# Nanobody variants against a Deinococcus nuclease inhibitor

The target is a nuclease inhibitor from Deinococcus, possibly a single domain of it.

Target sequence: MTPPPPIGIQPAPDDLARFAEAAGVTPLTLDLTRVDGRAELMSALARDLRLPAYFGRNWDALYDLLTDPDATPPAALHLLGWPDFQARHPQLAQALHDTLTDAQTSNAETGRALWVLA

Starting nanobody: EVQLVESGGRLVRTGGSLRLSCAASGDIFSIINMGWFRQAPGKEREVVAEIDISSGSTWHADFVKGRFTISRDNAKNTVYLQMNSLKPEDTAVYYCAALTWKDPYGDYNHWGQGTQVTVSS

In silico complex, binder last:
């Protein structure tokens, strides 16, 4: 049985797909490089995390989906362009970080892996 | 403090058009996002459309795509929802909402009182 991922953002591996295969999780990349605002961020989340069409486009909805095994798989989530996104949109970056770490904590309690990598 | 006042809701026939307005006042320079939501009787409030203030990017829910358009007039601090090809299932109270950089969780915390849209057969 693999220990749960550390809470918080960990350094991204050189090969996300190989890391995810070894960890038994789905590799996902959230592309933040061209995200410039909340509406674009919510659209990128829906697209890149393959969220259901009923996604409510808010942080509570994201948390609920990331902690629901019927909605999302255990994953290795690569935040592509994270440092630049933090500089451009510090408040959105903080909200995303907090939501992901809350979801990691909840998933760890139920034995579900969510890696957050940047 | 941000205050939002919606207007323009009324009774219209199926296939008709309507434009809703949302005037923002108060701490308007803190606003980073605005959106339109709706709530039909006995249903959960749902997001209809959103606009990023800085980028101007918009998003529309699939159930209104092609029929509703969110837009804004920066000079008047007003956001609009143009509603075309209205259907009876569009009947709801429509709410304008705003998010500011001061809001603690990055979610919409400023809401108008709502405006009733009723679409008859």
């Amino acid at each position: 049985m693999t220990p749960p991922p550390p809470i918080g953002i960990q350094p991204a591996p050189d090969d996300l797909a190989r890391f995810a295969e070894a960890a038994g999780v789905t590799p996902l990349t959230l592309d933040l490089t061209r995200v410039d605002g909340r509406a674009e961020l919510m659209s990128a989340l829906a697209r890149d995390l393959r969220l259901p069409a009923y996604f409510g486009r808010n942080w509570d909805a994201l948390y609920d989906l990331l902690t629901d095994p019927d909605a999302t798989p255990p994953a290795a989530l690569h935040l592509l362009g994270w440092p630049d996104f933090q500089a451009r949109h510090p408040q959105l970056a903080q909200a995303l970080h907090d939501t992901l770490t809350d979801a990691q904590t909840s998933n760890a309690e139920t034995g579900r892996a969510l890696w957050v990598l940047a | 403090e941000v205050q939002l006042v919606e207007s323009g809701g009324r009774l219209v026939r199926t296939g008709g058009s309507l434009r809703l307005s949302c005037a923002a006042s108060g701490d308007i320079f803190s606003i980073i996002n605005m959106g339109w939501f709706r709530q039909a009787p006995g249903k959960e409030r749902e997001v209809v459309a959103e606009i990023d203030i800085s980028s101007g990017s918009t998003w529309h829910a699939d159930f209104v795509k092609g029929r509703f358009t969110i837009s804004r007039d920066n000079a008047k601090n007003t956001v609009y929802l143009q509603m075309n090809s209205l259907k009876p299932e569009d009947t709801a109270v429509y709410y304008c909402a705003a998010l500011t950089w001061k809001d603690p969780y990055g979610d919409y915390n400023h809401w108008g009182q709502g405006t009733q849209v009723t679409v008859s057969s």

The site spans target helix residues R38, A39, E40, S43, W59, D60, Q91 and A95, and loop residues D36, G37, G56, R57 and N58. Numbering is sequential along each chain, following no antibody scheme, and both chains have a W59.

All structures and binding changes here are computed, not measured. Each variant edits the incumbent, the best nanobody so far.

## Variant 1

Q: What's the binding verdict on E50→D/D52→K?

A: Unfavorable: much weaker predicted binding. In the incumbent's CDR2, E50 forms salt bridges with target R38 and R57, while D52 hydrogen-bonds to the target backbone from R38 to E40. The variant cannot be placed reliably. Shortening one acid or reversing the other's charge could each be responsible.

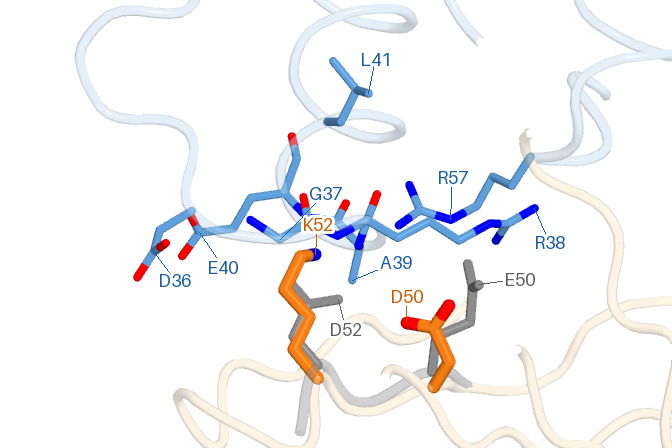
E50→D/D52→K overlaid on the incumbent's pose, with old side chains gray, new ones orange and target residues, including R38 and R57, blue. In every panel, a dashed line is a polar contact in that particular model; the discussion ignores those that don't recur across predictions.

## Variant 2

Q: Can I order N33→Y without worrying about losing binding?

A: No, predicted binding drops. N33 in CDR1 rests against target R38. With tyrosine the pose is uncertain, perhaps because the ring needs more room.

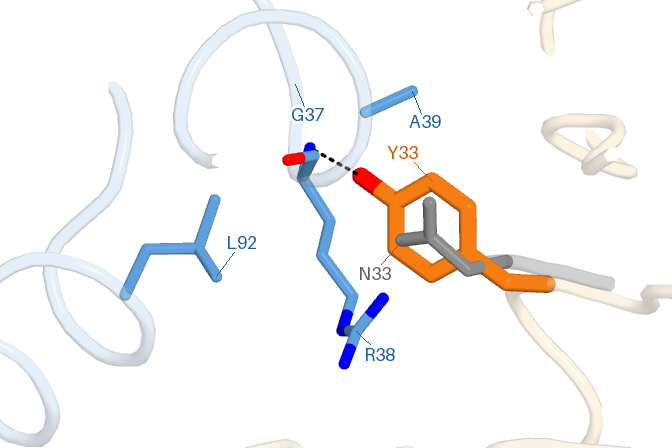
N33→Y with target G37, R38 and A39.

## Variant 3

Q: If W59→Y/L99→Y were the only difference from the incumbent, would binding remain the same?

A: No, it is predicted to decrease. Binder W59 lies against target R57, and L99 in CDR3 grazes target R38. No dependable pose emerges, and the edits' effects cannot be separated.

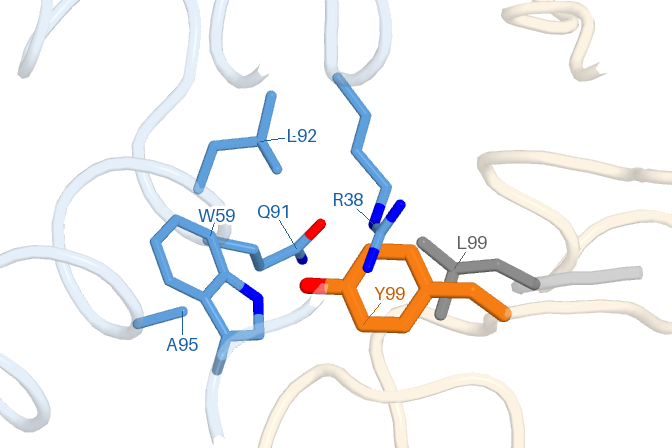
L99→Y with target R38, W59 and L92.

## Variant 4

Q: What's the binding verdict on W59→L?

A: Unfavorable: far weaker predicted binding, with no clear pose. Leucine keeps this CDR2 position hydrophobic but lacks the aromatic face that probably suits the flat, charged end of target R57.

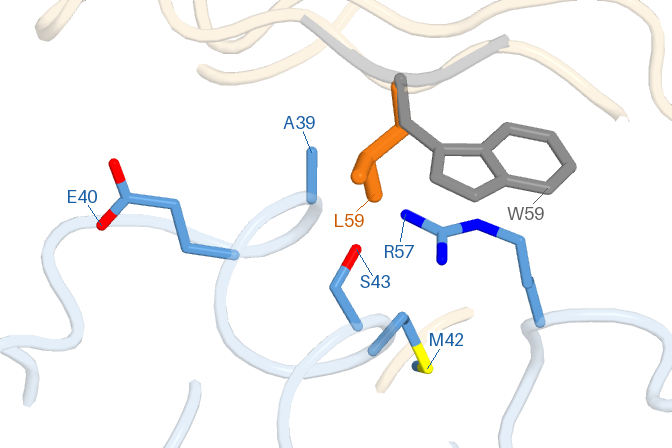
W59→L overlaid on the incumbent's pose, with target S43 and R57.

## Variant 5

Q: Can I order D107→H without losing binding?

A: No, predicted binding drops sharply. D107 in CDR3 forms a salt bridge with target R38 and sits against target W59, hydrogen-bonding to its backbone. Histidine leaves the pose unresolved. Losing the salt bridge likely outweighs any relief from repulsion by nearby target D60.

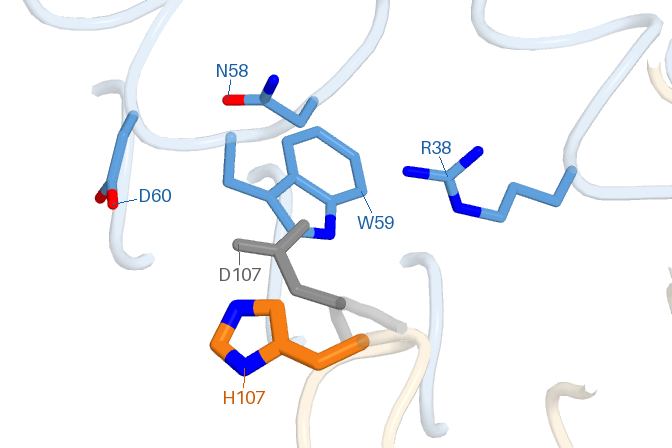
D107→H with target R38, W59 and D60.

## Variant 6

Q: With only S57→D/Y105→W changed, would binding remain the same?

A: No, it is predicted to decrease greatly. Binder S57 hydrogen-bonds to target E40, and binder Y105 brushes target W59 and A95. Aspartate may repel E40, but the placement is uncertain and the larger ring could also contribute.

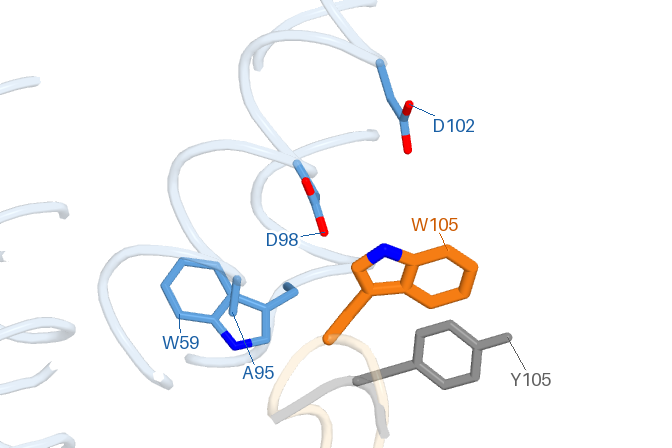
Y105→W with target W59 and A95.

## Variant 7

Q: What's the binding verdict on I32→T/D107→Q?

A: Unfavorable: weaker predicted binding, without a reliable pose. I32 in CDR1 has no lasting target contact, so suspicion falls on neutralizing binder D107, the partner of target R38. Neither edit is tested alone.

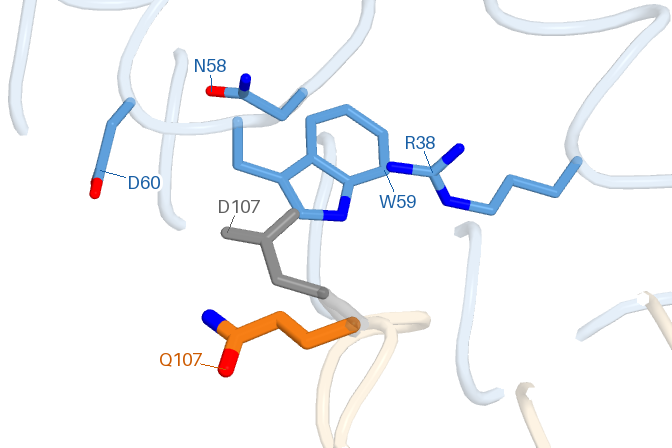
D107→Q with target R38, N58 and W59.

## Variant 8

Q: Can I order W101→S without worrying about losing binding?

A: Yes, binding is predicted to improve. W101 in CDR3 only skims target Q91, whereas S101 makes a backbone hydrogen bond to it. The smaller side chain may let the loop settle closer. This variant becomes the incumbent.

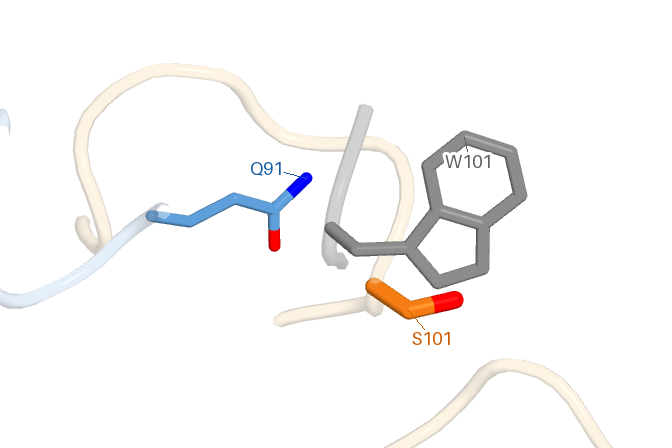
W101→S with target Q91.

## Variant 9

Q: If D52→S/Y108→Q were the only difference, would binding remain the same?

A: No, predicted binding falls steeply. Binder D52 now nestles against target G37 and A39, hydrogen-bonding to the A39 backbone, while binder Y108 leans on target R38. The variant has no trustworthy pose, and disturbing either patch might explain the fall.

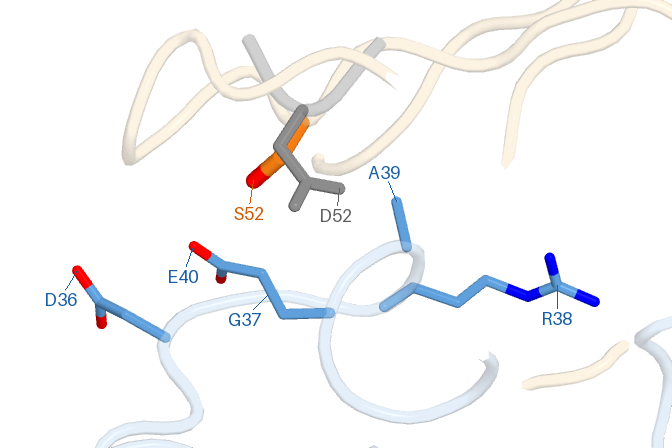
D52→S with target G37, A39 and E40.

## Variant 10

Q: What's the binding verdict on E50→Y?

A: Unfavorable: much weaker predicted binding. The pose is uncertain, but neutral tyrosine cannot reproduce the glutamate's salt bridges to target R38 and R57, a likely cause.

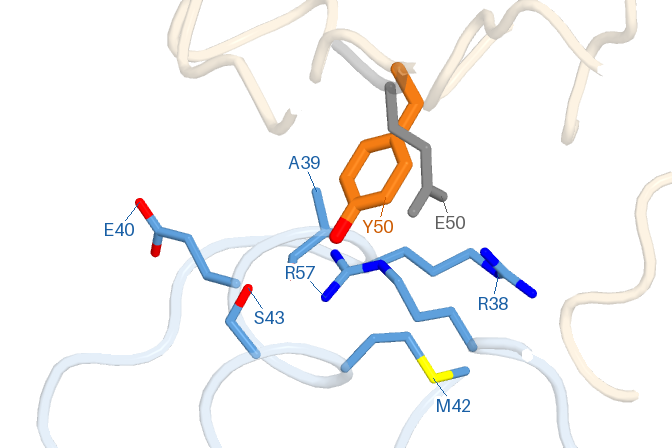
E50→Y overlaid on the incumbent's pose, with target R38 and R57.

## Variant 11

Q: Can I order D52→N/S101→A without losing binding?

A: No, a large drop is predicted, with no settled pose. Asparagine may accept the backbone hydrogen bond from target A39 less well than aspartate. Alanine could in principle keep the backbone bond to target Q91, but cannot be cleared of blame.

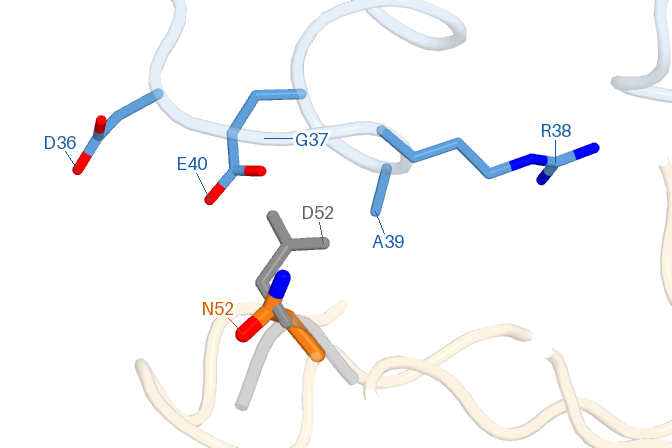
D52→N with target G37, A39 and E40.

## Variant 12

Q: With only N33→T/W59→D changed, would binding remain the same?

A: No, it is predicted to decrease greatly. Binder N33 and W59 touch target R38 and R57 respectively, and the variant cannot be positioned with confidence. An acid near R57 is apparently not enough to offset disturbing that packing.

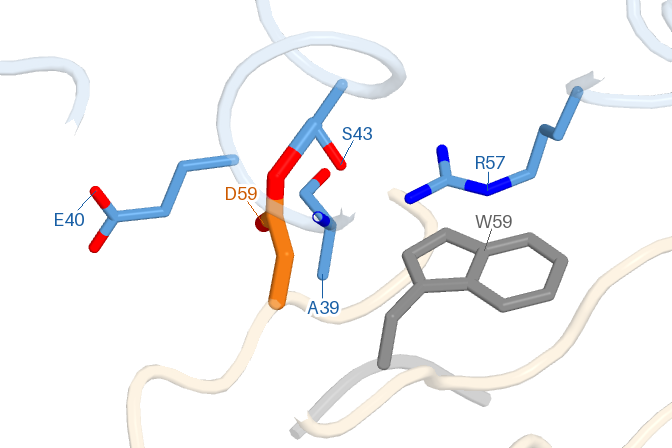
W59→D with target E40 and R57.

## Variant 13

Q: What's the binding verdict on I32→Q/Y105→K?

A: Favorable: stronger predicted binding. Binder Q32 hydrogen-bonds to target Q91, where isoleucine has no steady partner. The incumbent's Y105 touches target A95 and makes a backbone hydrogen bond to target W59, while K105 only brushes those residues and target D60. Binder D107 also gains contact with target N58. The Q91 bond may drive the gain, though neither edit is isolated. Both carry forward.

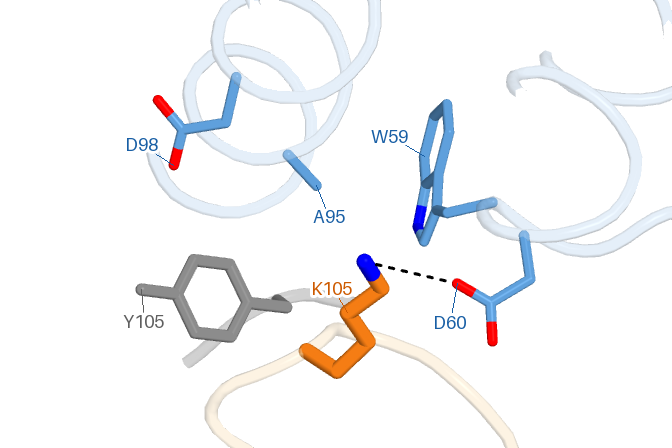
Y105→K with target W59, D60 and A95.

## Variant 14

Q: Can I order L99→I/D103→S without worrying about losing binding?

A: Yes, binding is expected to improve. Leucine and isoleucine both rest against target R38, and binder position 103 has no stable contact before or after. A backbone hydrogen bond to target W59 shifts from binder G106 to K105. These contacts do not clearly explain the gain. Both edits join the incumbent.

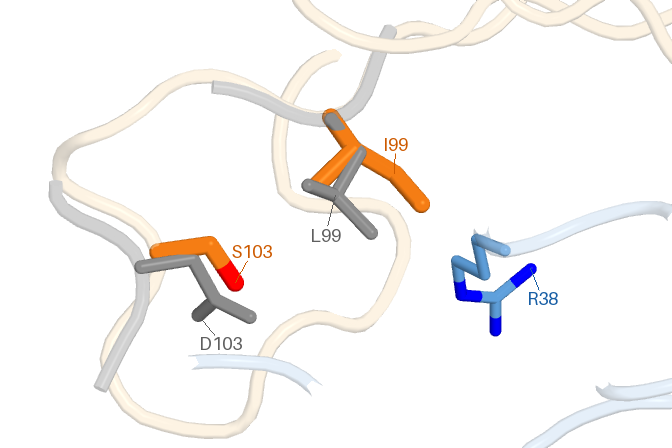
L99→I/D103→S with target R38.

## Variant 15

Q: If D107→Y were the only difference, would binding remain the same?

A: No, predicted binding falls sharply. Binder D107 pairs with target R38, fits against target N58 and W59, and bonds to the latter's backbone. Tyrosine yields no reliable pose, plausibly because it removes the charge and adds bulk.

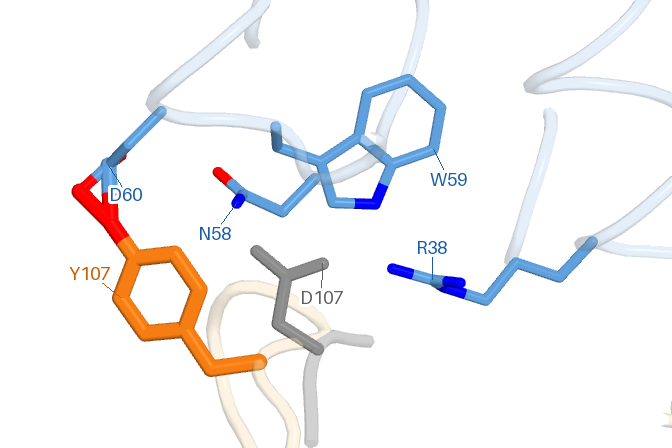
D107→Y with target R38, N58 and W59.

## Variant 16

Q: What's the binding verdict on N33→Y in the present incumbent?

A: Unfavorable: far weaker predicted binding. Tyrosine lies against target R38, as asparagine does, so the contacts leave the loss unexplained. Crowding is one possibility that also fits variant 2.

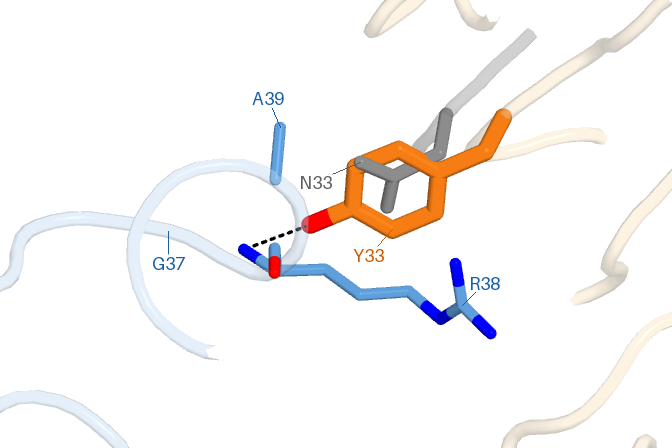
N33→Y with target G37, R38 and A39.

## Variant 17

Q: Can I order D107→F without losing binding?

A: No, predicted binding drops steeply, and the pose is unclear. Phenylalanine offers neither a charge for target R38 nor a hydrogen-bonding side chain for the target W59 backbone, which probably accounts for the loss.

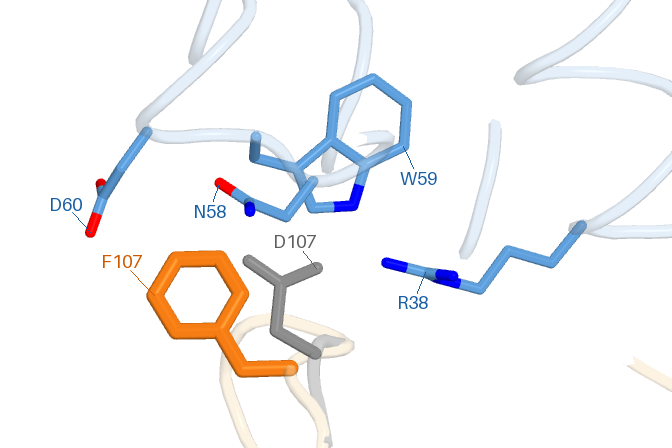
D107→F overlaid on the incumbent's pose, with target R38 and W59.

## Variant 18

Q: With only I99→E changed, would binding remain the same?

A: No, it is predicted to decrease greatly. Binder I99 sits against target R38, whereas glutamate makes only glancing contact despite its opposite charge. Lost packing may be the cause, or an excess of acid where binder E50 and D107 already engage that arginine.

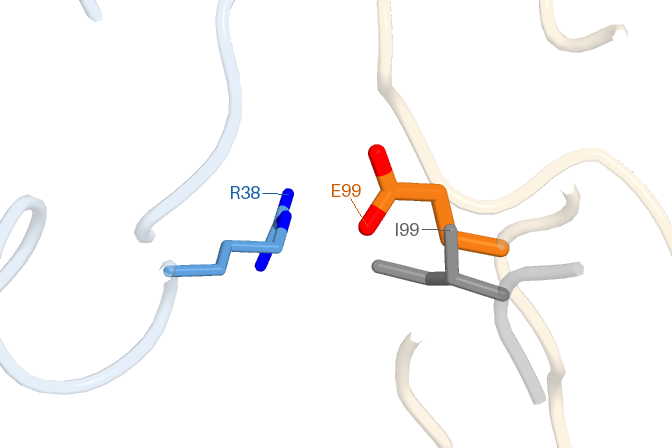
I99→E with target R38.

## The overall best design

The best design is variant 14, carrying I32→Q/L99→I/W101→S/D103→S/Y105→K. It is predicted to bind far better than the start. Its interface is modelled with confidence and includes a salt bridge from binder K105 to target D60.

Final nanobody: EVQLVESGGRLVRTGGSLRLSCAASGDIFSIQNMGWFRQAPGKEREVVAEIDISSGSTWHADFVKGRFTISRDNAKNTVYLQMNSLKPEDTAVYYCAAITSKSPKGDYNHWGQGTQVTVSS

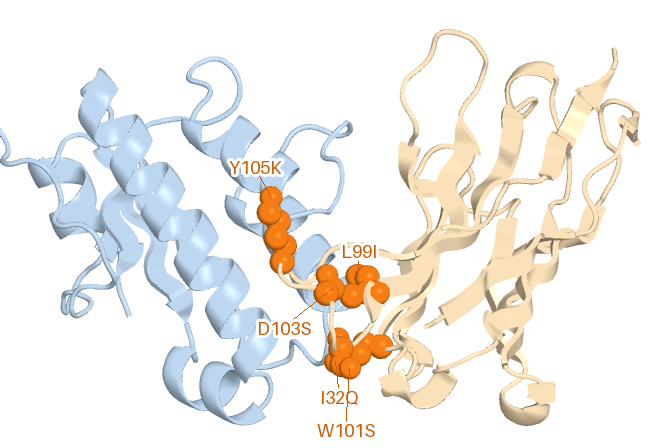
The whole final complex, with the target pale blue, the binder pale orange and side chains that differ from the start as orange spheres.

## What this target wants

The predictions favor a binder that surrounds target R38 and R57 with both charge and packing. Binder E50 and D107 supply the acids, and every replacement tried at 107 fares worse. A compact N33 and an aliphatic I99 lie against R38, while binder W59 and framework V47 lie against R57. Nearby, binder D52 holds the target A39 backbone and binder S57 hydrogen-bonds to target E40.

Around that core, the predictions favor a small serine over tryptophan at binder position 101. They also favor Q32 with K105, and I99 with S103, though only as tested pairs.

They argue against removing the binder's acids at 50, 52 or 107, replacing its tryptophan at 59, or putting tyrosine at 33. Extra negative charge is no shortcut either: despite the target's arginines, variants carrying a new acid at binder position 57, 59 or 99 are all predicted to bind much more weakly.